# Editing a nanobody against CbpM

The target was chaperone modulatory protein CbpM from Alphaproteobacteria.

Target sequence: MSDGVTIDVVIAEVAGLARADLERWVALEWVRPERAEGLWLFHGIDIARVRLIHELAADLRVDEEAMPVVLSLLDQLYDARRRMRALAEAIAAAPEEPRRVVLEHIAAAQEPPNQL

Starting nanobody, numbered sequentially along the chain: QVQLVESGGGLVQTGDSLRLSCAASGRTFDLFAMGWFRQAPGKERELVAAISLLTGRPYYADFAKGRFTISRDNAKNMLYLRMSSLKPEDTAVYYCAASENPNAALLVGEVDYWGQGTQVTVSS

In silico complex, binder last:
């Protein structure tokens, strides 16, 4: 047991979470804890994922048919935001000439296209 | 991209109340999970309170439950932490935190933006 927690700890930390629901979510791969020594180990990101699914189900009434769609859209949104921030940071760190060229292309793409 | 600036820290006595403020710039405030962390000397940074991006549900560390209240004002781009019944063990630097990940205001490793911190000192 390195740095993850067992399912019983997760259930204790997330109010109103039933063990059967969490086991189901793992089986559906909505959360993917590490498997070690025949146990599921939930790391911090896994516990945060469990809280998210629980909020969507309990507070926003997202049903099981819609849940995988909502989770997929949230995952794609987060990935796109992370990629955009990484790109912005790389542009900011680039030498002046490559940075200028990229910024000029971005500016040109935001203007209406001209006829050639 | 986002700057977070804390204010409202200071020296107070045991039992006092204090309200911390976090001003955000960048006009993306309602798109971030937001929270407060603290770090006492020689200790790791720990969650105090967070607000879920999607539901607005507050979450509190055990030591904060019943004493602290987190809130946000999207119109003013402000995050607040009202602290009451303060104790000497609440002495720490308090940090405003923001994440682009819907889950992540609860997790130090998932925070994307930190403020500079504001010192809170509670004397006995």
């Amino acid at each position: 047991m390195s740095d993850g927690v067992t399912i019983d700890v997760v259930i204790a930390e997330v109010a109103g979470l039933a063990r059967a629901d969490l086991e189901r979510w793992v089986a559906l791969e909505w959360v993917r804890p590490e498997r070690a020594e025949g146990l599921w180990l939930f790391h911090g990101i896994d516990i945060a994922r469990v809280r998210l699914i629980h909020e969507l189900a309990a507070d926003l009434r997202v049903d099981e048919e819609a849940m995988p769609v909502v989770l997929s859209l949230l995952d794609q949104l987060y990935d796109a935001r992370r990629r955009m921030r990484a790109l912005a940071e790389a542009i900011a760190a680039a030498p002046e000439e490559p940075r200028r060229v990229v910024l000029e292309h971005i500016a040109a793409a935001q203007e209406p296209p001209n006829q050639l | 991209q986002v700057q977070l600036v804390e204010s409202g820290g200071g020296l107070v006595q045991t039992g006092d109340s204090l309200r911390l403020s976090c001003a955000a710039s960048g006009r993306t405030f309602d798109l971030f999970a937001m929270g407060w962390f603290r770090q006492a000397p020689g200790k790791e940074r720990e969650l105090v309170a967070a607000i879920s991006l999607l539901t607005g549900r507050p979450y509190y560390a055990d030591f904060a439950k019943g004493r602290f209240t987190i809130s946000r004002d999207n119109a003013k781009n402000m995050l607040y932490l009202r602290m009451s019944s303060l104790k000497p063990e609440d002495t720490a630097v308090y940090y405003c935190a923001a994440s682009e990940n819907p889950n992540a205001a609860l997790l130090v490793g998932e925070v994307d933006y930190w403020g500079q911190g504001t010192q809170v000192t509670v004397s006995s």

All structures and outcomes below were predicted by a structural model and, though plausible, have not been verified by measurement.

## Round 1: Y59P

The binder's Y59, in CDR2, hydrogen-bonded to the target's E55 and lay against it. With proline there, predicted binding was weaker, and the model could not place the binder reliably. Proline has neither the hydroxyl nor the reach of tyrosine, so losing the link to E55 was a likely cause.

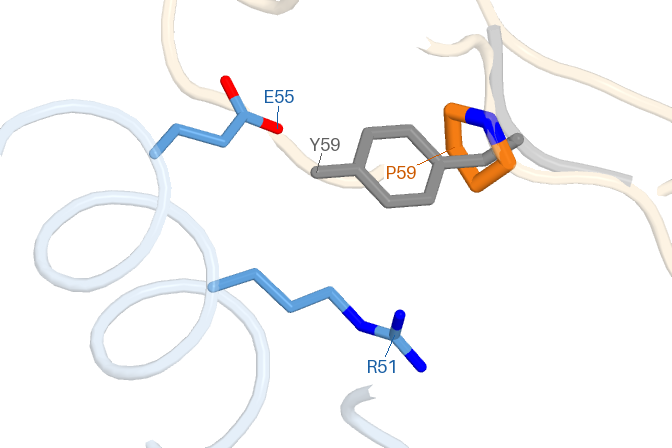
Y59P near target R51 and E55, with the variant overlaid on the earlier pose, the old side chain gray, the new one orange and target residues blue. Here and below, any dashes link polar atoms that lie close in one sampled model; a bond that most other predictions lack is treated as absent in the text.

## Round 2: E100W

In CDR3, E100 rested against the target's R81 and made a backbone hydrogen bond to it. Tryptophan was predicted to impair binding. No dependable pose emerged, but a bulky, neutral ring may have suited this arginine-bearing patch less well than an acid.

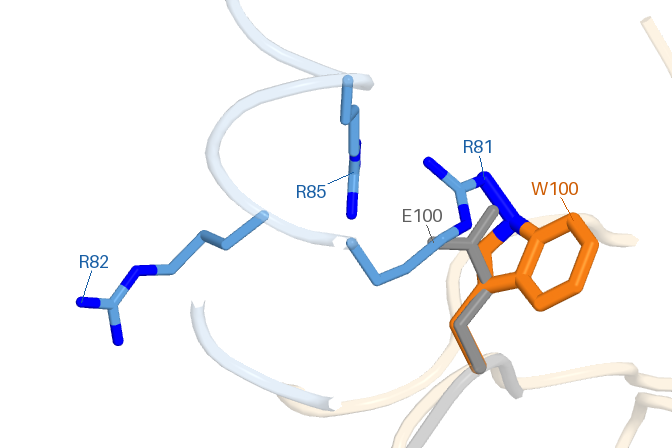
E100W with target R81, R82 and R85.

## Round 3: A104I

A104, also in CDR3, had no consistent contact with the target. Changing it to isoleucine was expected to enhance affinity, and the variant became the baseline. I104 settled against the target's I45 and A48, probably helping by reaching a surface that alanine missed. Elsewhere, the binder's T55 gained contact with target D59, while its E110 left target I45.

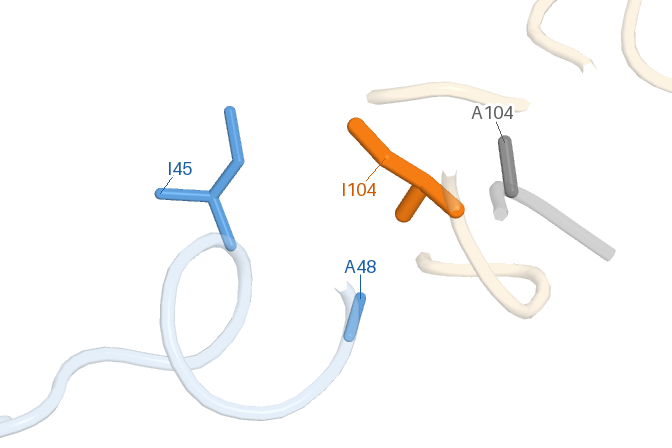
A104I with target I45 and A48.

## Round 4: V108P

The binder's V108 sat in CDR3 without steadily touching the target. The proline variant was predicted to bind worse and had no reliable pose. Contacts did not explain this, though proline may have constrained the loop unfavorably.

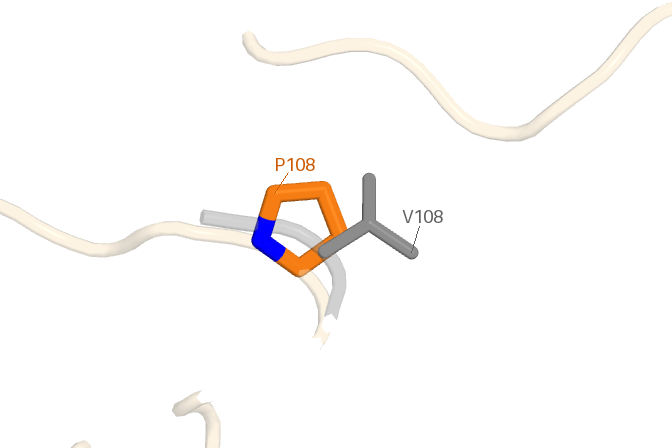
V108P, with no target residue close enough to draw.

## Round 5: V111Y

V111 was another CDR3 residue with no regular target contact. Predicted affinity was much lower with tyrosine, and the model did not settle on a complex. The contacts offered no reason why the larger ring fared poorly in this baseline.

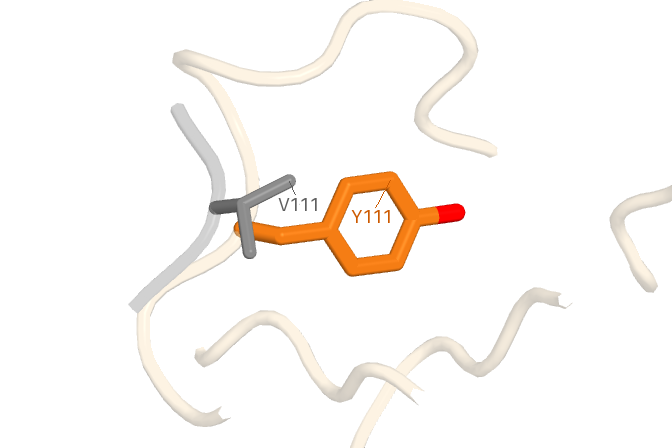
V111Y, with no target residue in drawing range.

## Round 6: L54Y

In CDR2, L54 leaned on the target's L74. Tyrosine was expected to reduce affinity. The new ring still met L74, so the difference may have been one of fit, with a branched aliphatic side chain suiting this leucine-rich surface better than a larger, more polar ring.

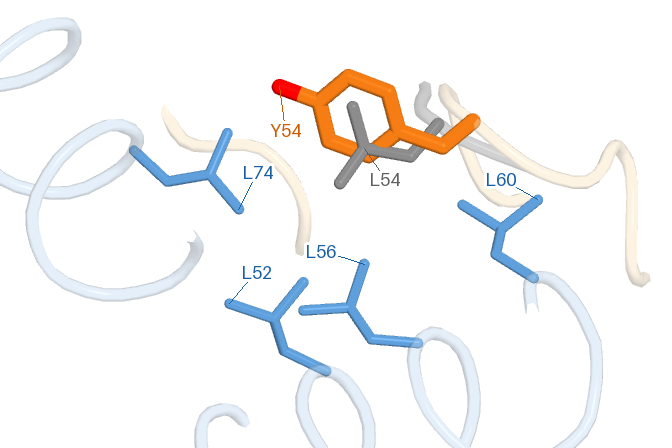
L54Y with target L52, L56, L60 and L74.

## Round 7: N103G

In the baseline, N103 of CDR3 touched the target's L52 and hydrogen-bonded to its D75. Predicted binding was weaker with glycine, and the pose became uncertain. Removing the side chain eliminated the amide available for hydrogen bonding and may also have loosened the loop.

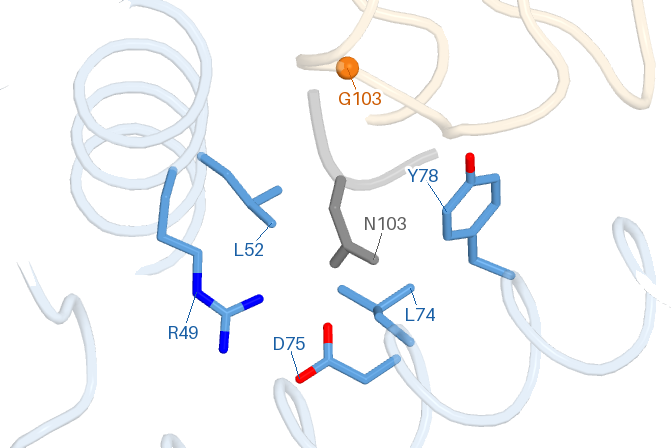
N103G near target R49, L52, L74, D75 and Y78, with the variant overlaid on the earlier pose.

## Round 8: F29S

F29, in CDR1, made no lasting contact with the target. Serine was predicted to improve binding, and the edit was carried forward.

S29 did not engage the target either, but its neighbors did: D30 formed a salt bridge with target R81, and F32 met target L74. The binder lost the backbone hydrogen bond from L31 to R81 and the contact of N103 with L52. Removing the ring probably let CDR1 sit differently.

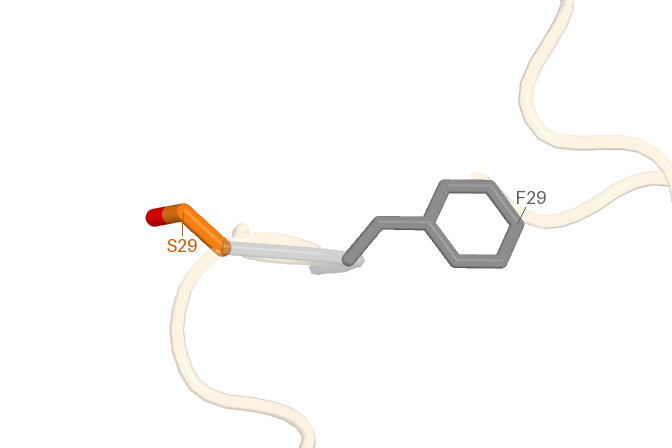
F29S, with no target residue near enough to show.

## Round 9: I104S

By this point, I104 lay against the target's L52. Serine left predicted affinity about the same, so isoleucine stayed. S104 contacted target A48 and R51 instead. The binder's L107 shifted from G44 to R51, its V108 reached G44, and its Y59 left R51. These exchanges may have balanced out, suggesting that hydrophobic bulk was not the only workable choice here.

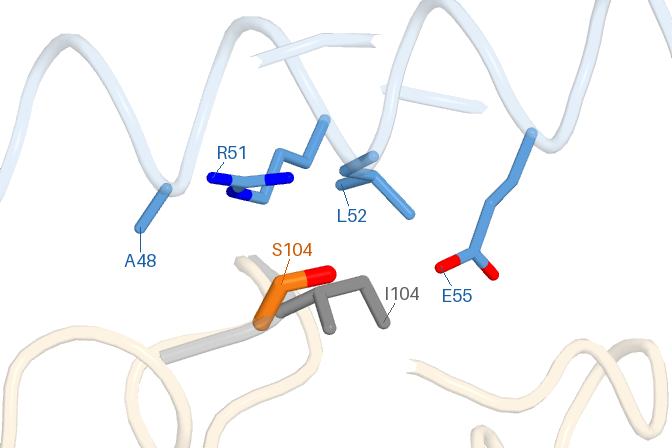
I104S with target A48, R51, L52 and E55.

## Round 10: N101W

The binder's N101 rested on the target's Y78. The tryptophan variant was predicted to bind far worse. W101 kept that contact and gained no other, so the contacts did not account for the drop. The large ring may have been hard to accommodate within CDR3.

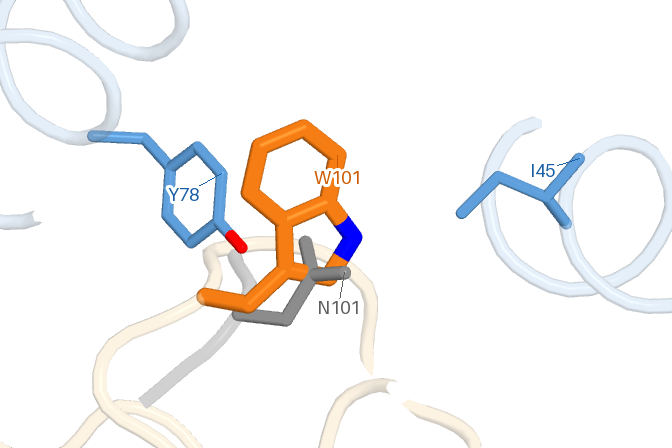
N101W with target I45 and Y78.

## Round 11: F32N

F32 of CDR1 lay against the target's L74. Asparagine made predicted binding much weaker. N32 had no steady target contact, although the binder's E100 picked up target Y78. A short, polar amide was probably a poor substitute for an aromatic ring covering a leucine.

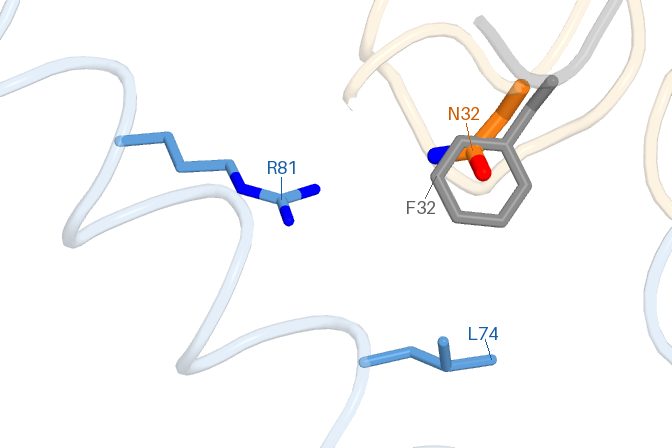
F32N with target L74 and R81.

## Round 12: V111Y

V111 still had no consistent target contact in the baseline, which now included F29S. Predicted affinity was higher with tyrosine this time, and the variant became the baseline.

Y111 itself stayed off the target. However, the binder's I104 gained a backbone hydrogen bond to R51 and a contact with E55, while its L107 left G44. The effect was probably indirect, through the shape of CDR3. F29S was the only sequence difference from round 5, suggesting that the two edits interacted.

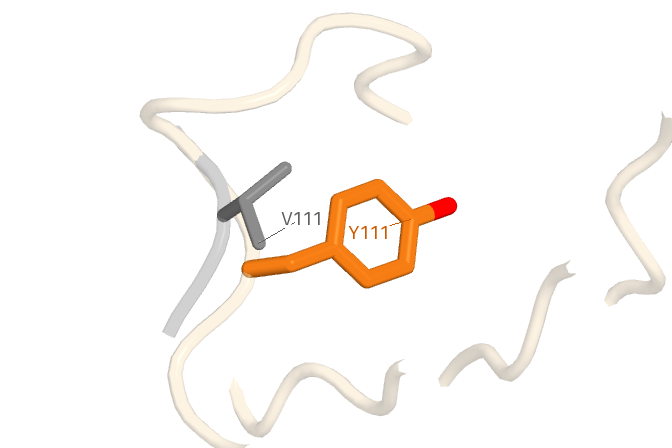
V111Y in the F29S background, with no target residue close enough to draw.

## Round 13: I104P

I104 now made a backbone-to-backbone hydrogen bond with the target's A48 and a backbone hydrogen bond to R51, and it touched R51, L52 and E55. Proline was expected to reduce affinity sharply.

P104 only grazed A48. The binder's N103 lost A48 and its hydrogen bond to R49, and its R57 no longer lay against E55. New contacts of F32 with target L77 and N103 with target L52 evidently did not compensate. Proline lacks a backbone NH and restricts loop shape, either of which could have disrupted this anchor.

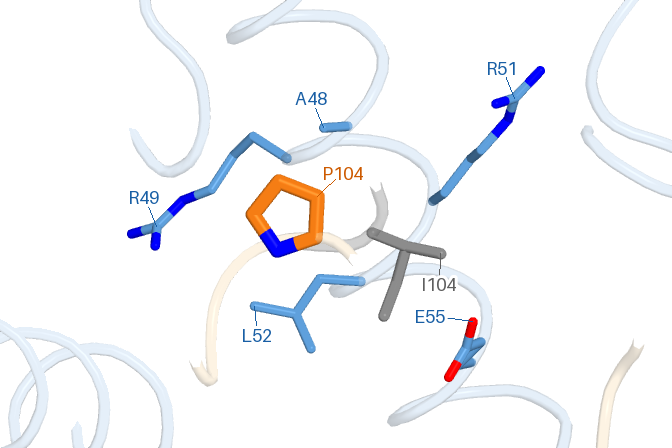
I104P with target A48, R49, R51, L52 and E55.

## Round 14: A105G

A105, next along CDR3, only brushed the target's A48 and R51. Glycine was predicted to improve binding and was kept. G105 touched the same residues just as lightly, and I104 lost its contact with target E55. The contacts did not explain the gain, but extra backbone freedom may have eased strain beside I104.

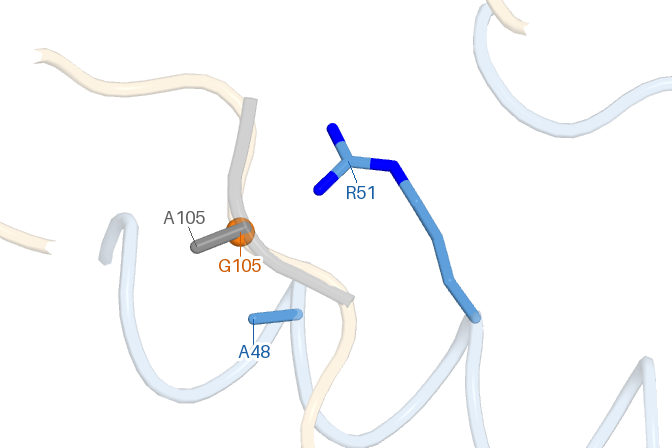
A105G with target A48 and R51.

## Round 15: I104A

In this baseline, I104 retained its backbone hydrogen bonds to the target's A48 and R51 and lay against R51 and L52. Returning to alanine made predicted affinity far lower.

A104 scarcely reached A48. The binder's N103 stopped resting on A48 and R49, and its L54 left L60, while D30, N103 and L107 made new contacts with target R81, D75 and G44, respectively. Alanine can form the same backbone bonds, so the isoleucine side chain had probably helped hold the loop in place.

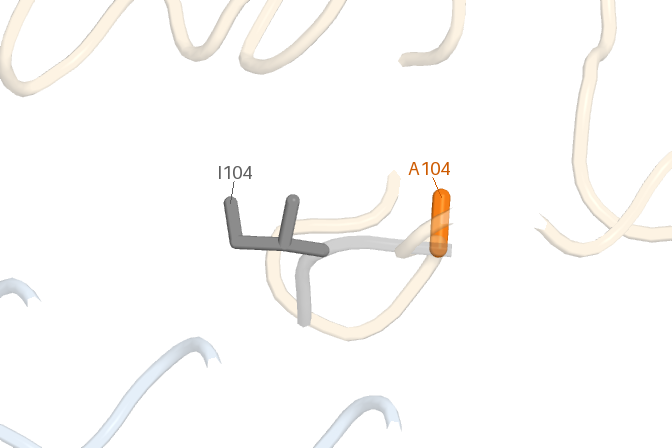
I104A, with the old binder overlaid on the new pose and no target residue near enough to draw.

## Round 16: T55S

The binder's T55, in CDR2, hydrogen-bonded to the target's E55 and touched E55, D59 and L60. Predicted binding was essentially unchanged with serine, and threonine stayed. S55 lost L60 but hydrogen-bonded to both E55 and D59. The shared hydroxyl seemed to be the useful feature, with the added bond perhaps offsetting the missing methyl group.

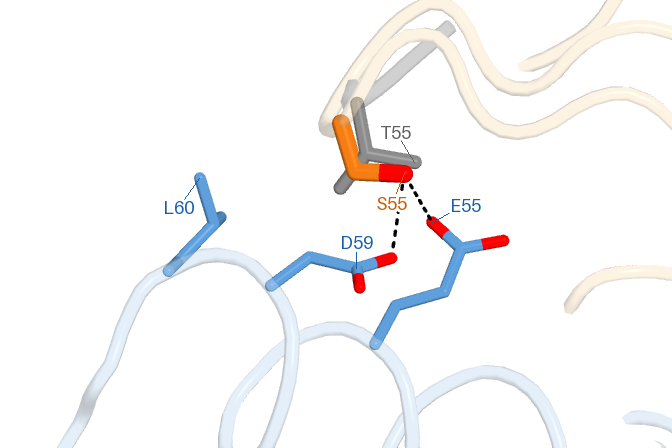
T55S with target E55, D59 and L60.

## Round 17: Y59E

The binder's Y59 lay against the target's R51 and hydrogen-bonded to E55. Glutamate was predicted to impair binding severely, and no trustworthy pose was found. Like proline, it removed the ring and hydroxyl. It also brought a negative charge toward E55, which may have outweighed any attraction to R51.

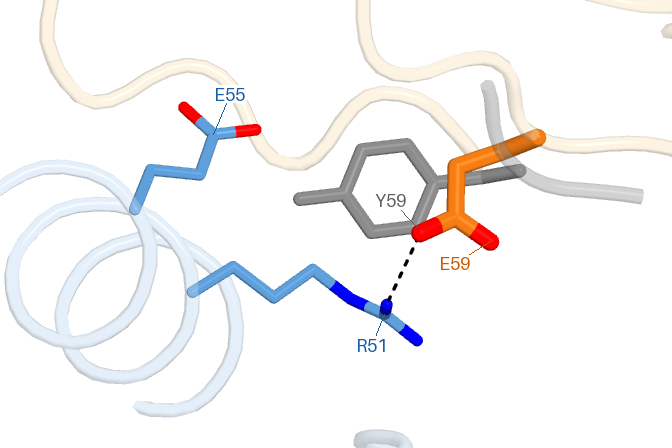
Y59E with target R51 and E55.

## Round 18: D30S

D30, in CDR1, rested against the target's R81 and formed a salt bridge with it. The serine variant was predicted to bind about as well, and the baseline stood. S30 kept the contact without the charge pairing, suggesting that this salt bridge contributed little.

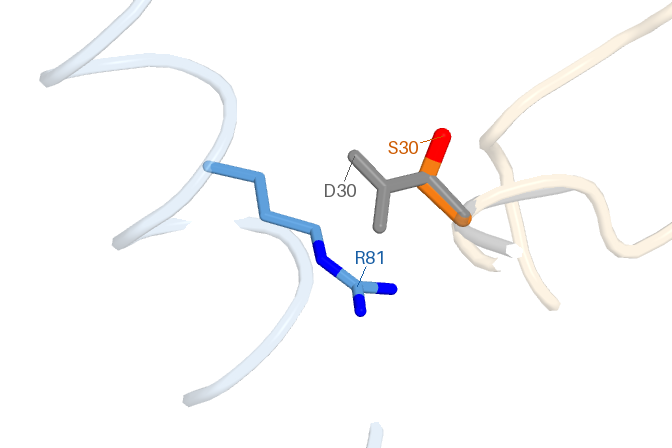
D30S with target R81.

## Round 19: F32Y

The binder's F32 still covered the target's L74. Tyrosine was expected to leave affinity about level, and phenylalanine was retained. Y32 made the same contact. Together with the asparagine result, this suggested that the ring mattered and an added hydroxyl was tolerated.

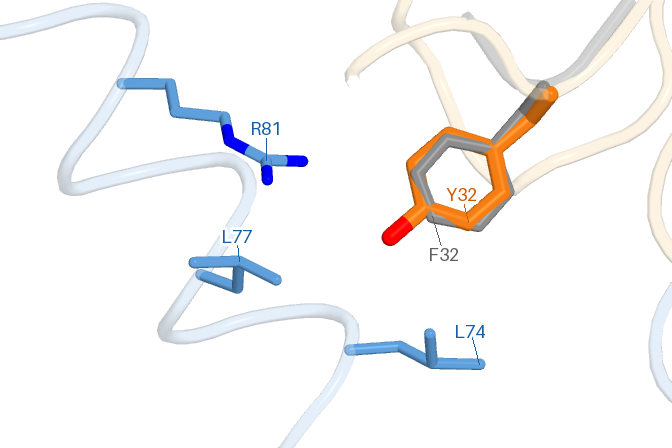
F32Y with target L74, L77 and R81.

## The final design

The best design was the baseline from round 14, carrying F29S+A104I+A105G+V111Y. Its predicted binding was far stronger than that of the starting nanobody, and its interface was modelled with confidence. Of the edited residues, only I104 made substantial contact with the target.

Final sequence: QVQLVESGGGLVQTGDSLRLSCAASGRTSDLFAMGWFRQAPGKERELVAAISLLTGRPYYADFAKGRFTISRDNAKNMLYLRMSSLKPEDTAVYYCAASENPNIGLLVGEYDYWGQGTQVTVSS

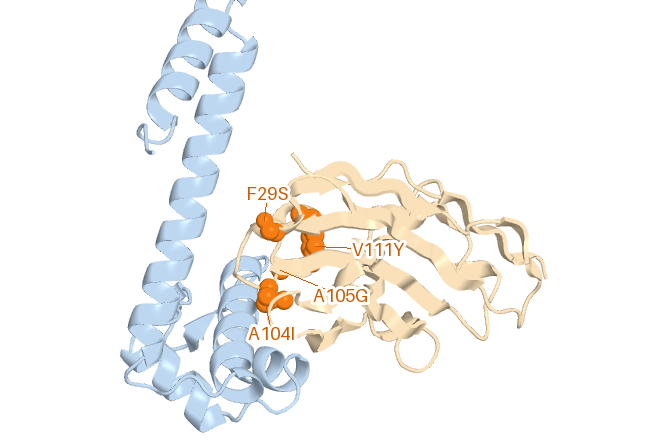
The final complex, with the target pale blue, the binder pale orange and side chains that differ from the start as orange spheres.

## What the predictions favored against CbpM

At the target's acidic E55 and D59, the predictions favored hydrogen-bond donors and a positive charge. The binder's S52, T55 and Y59 bonded to E55, and its R57 paired with D59. Serine could replace T55, whereas proline and glutamate were poor replacements for Y59.

Along the target's A48, R49, R51 and L52, they favored a closely seated CDR3, with the amide of N103 and the backbone of I104 supplying hydrogen bonds. Isoleucine outperformed alanine and proline at 104, although serine matched it in an earlier baseline. Glycine was preferred to alanine at 105.

The target's hydrophobic surface was best met by an aromatic ring at binder position 32 against L74, leucine at 54 against L60, and the compact N101 and P102 against Y78. The target's R85 paired with the binder's E100 and D112, while the salt bridge from D30 to R81 appeared dispensable.

The predictions argued against tryptophan at binder positions 100 and 101, proline at 59, 104 and 108, tyrosine at 54, glycine at 103 and asparagine at 32. Away from the interface, they favored serine at 29, and tyrosine at 111 only once that serine was present.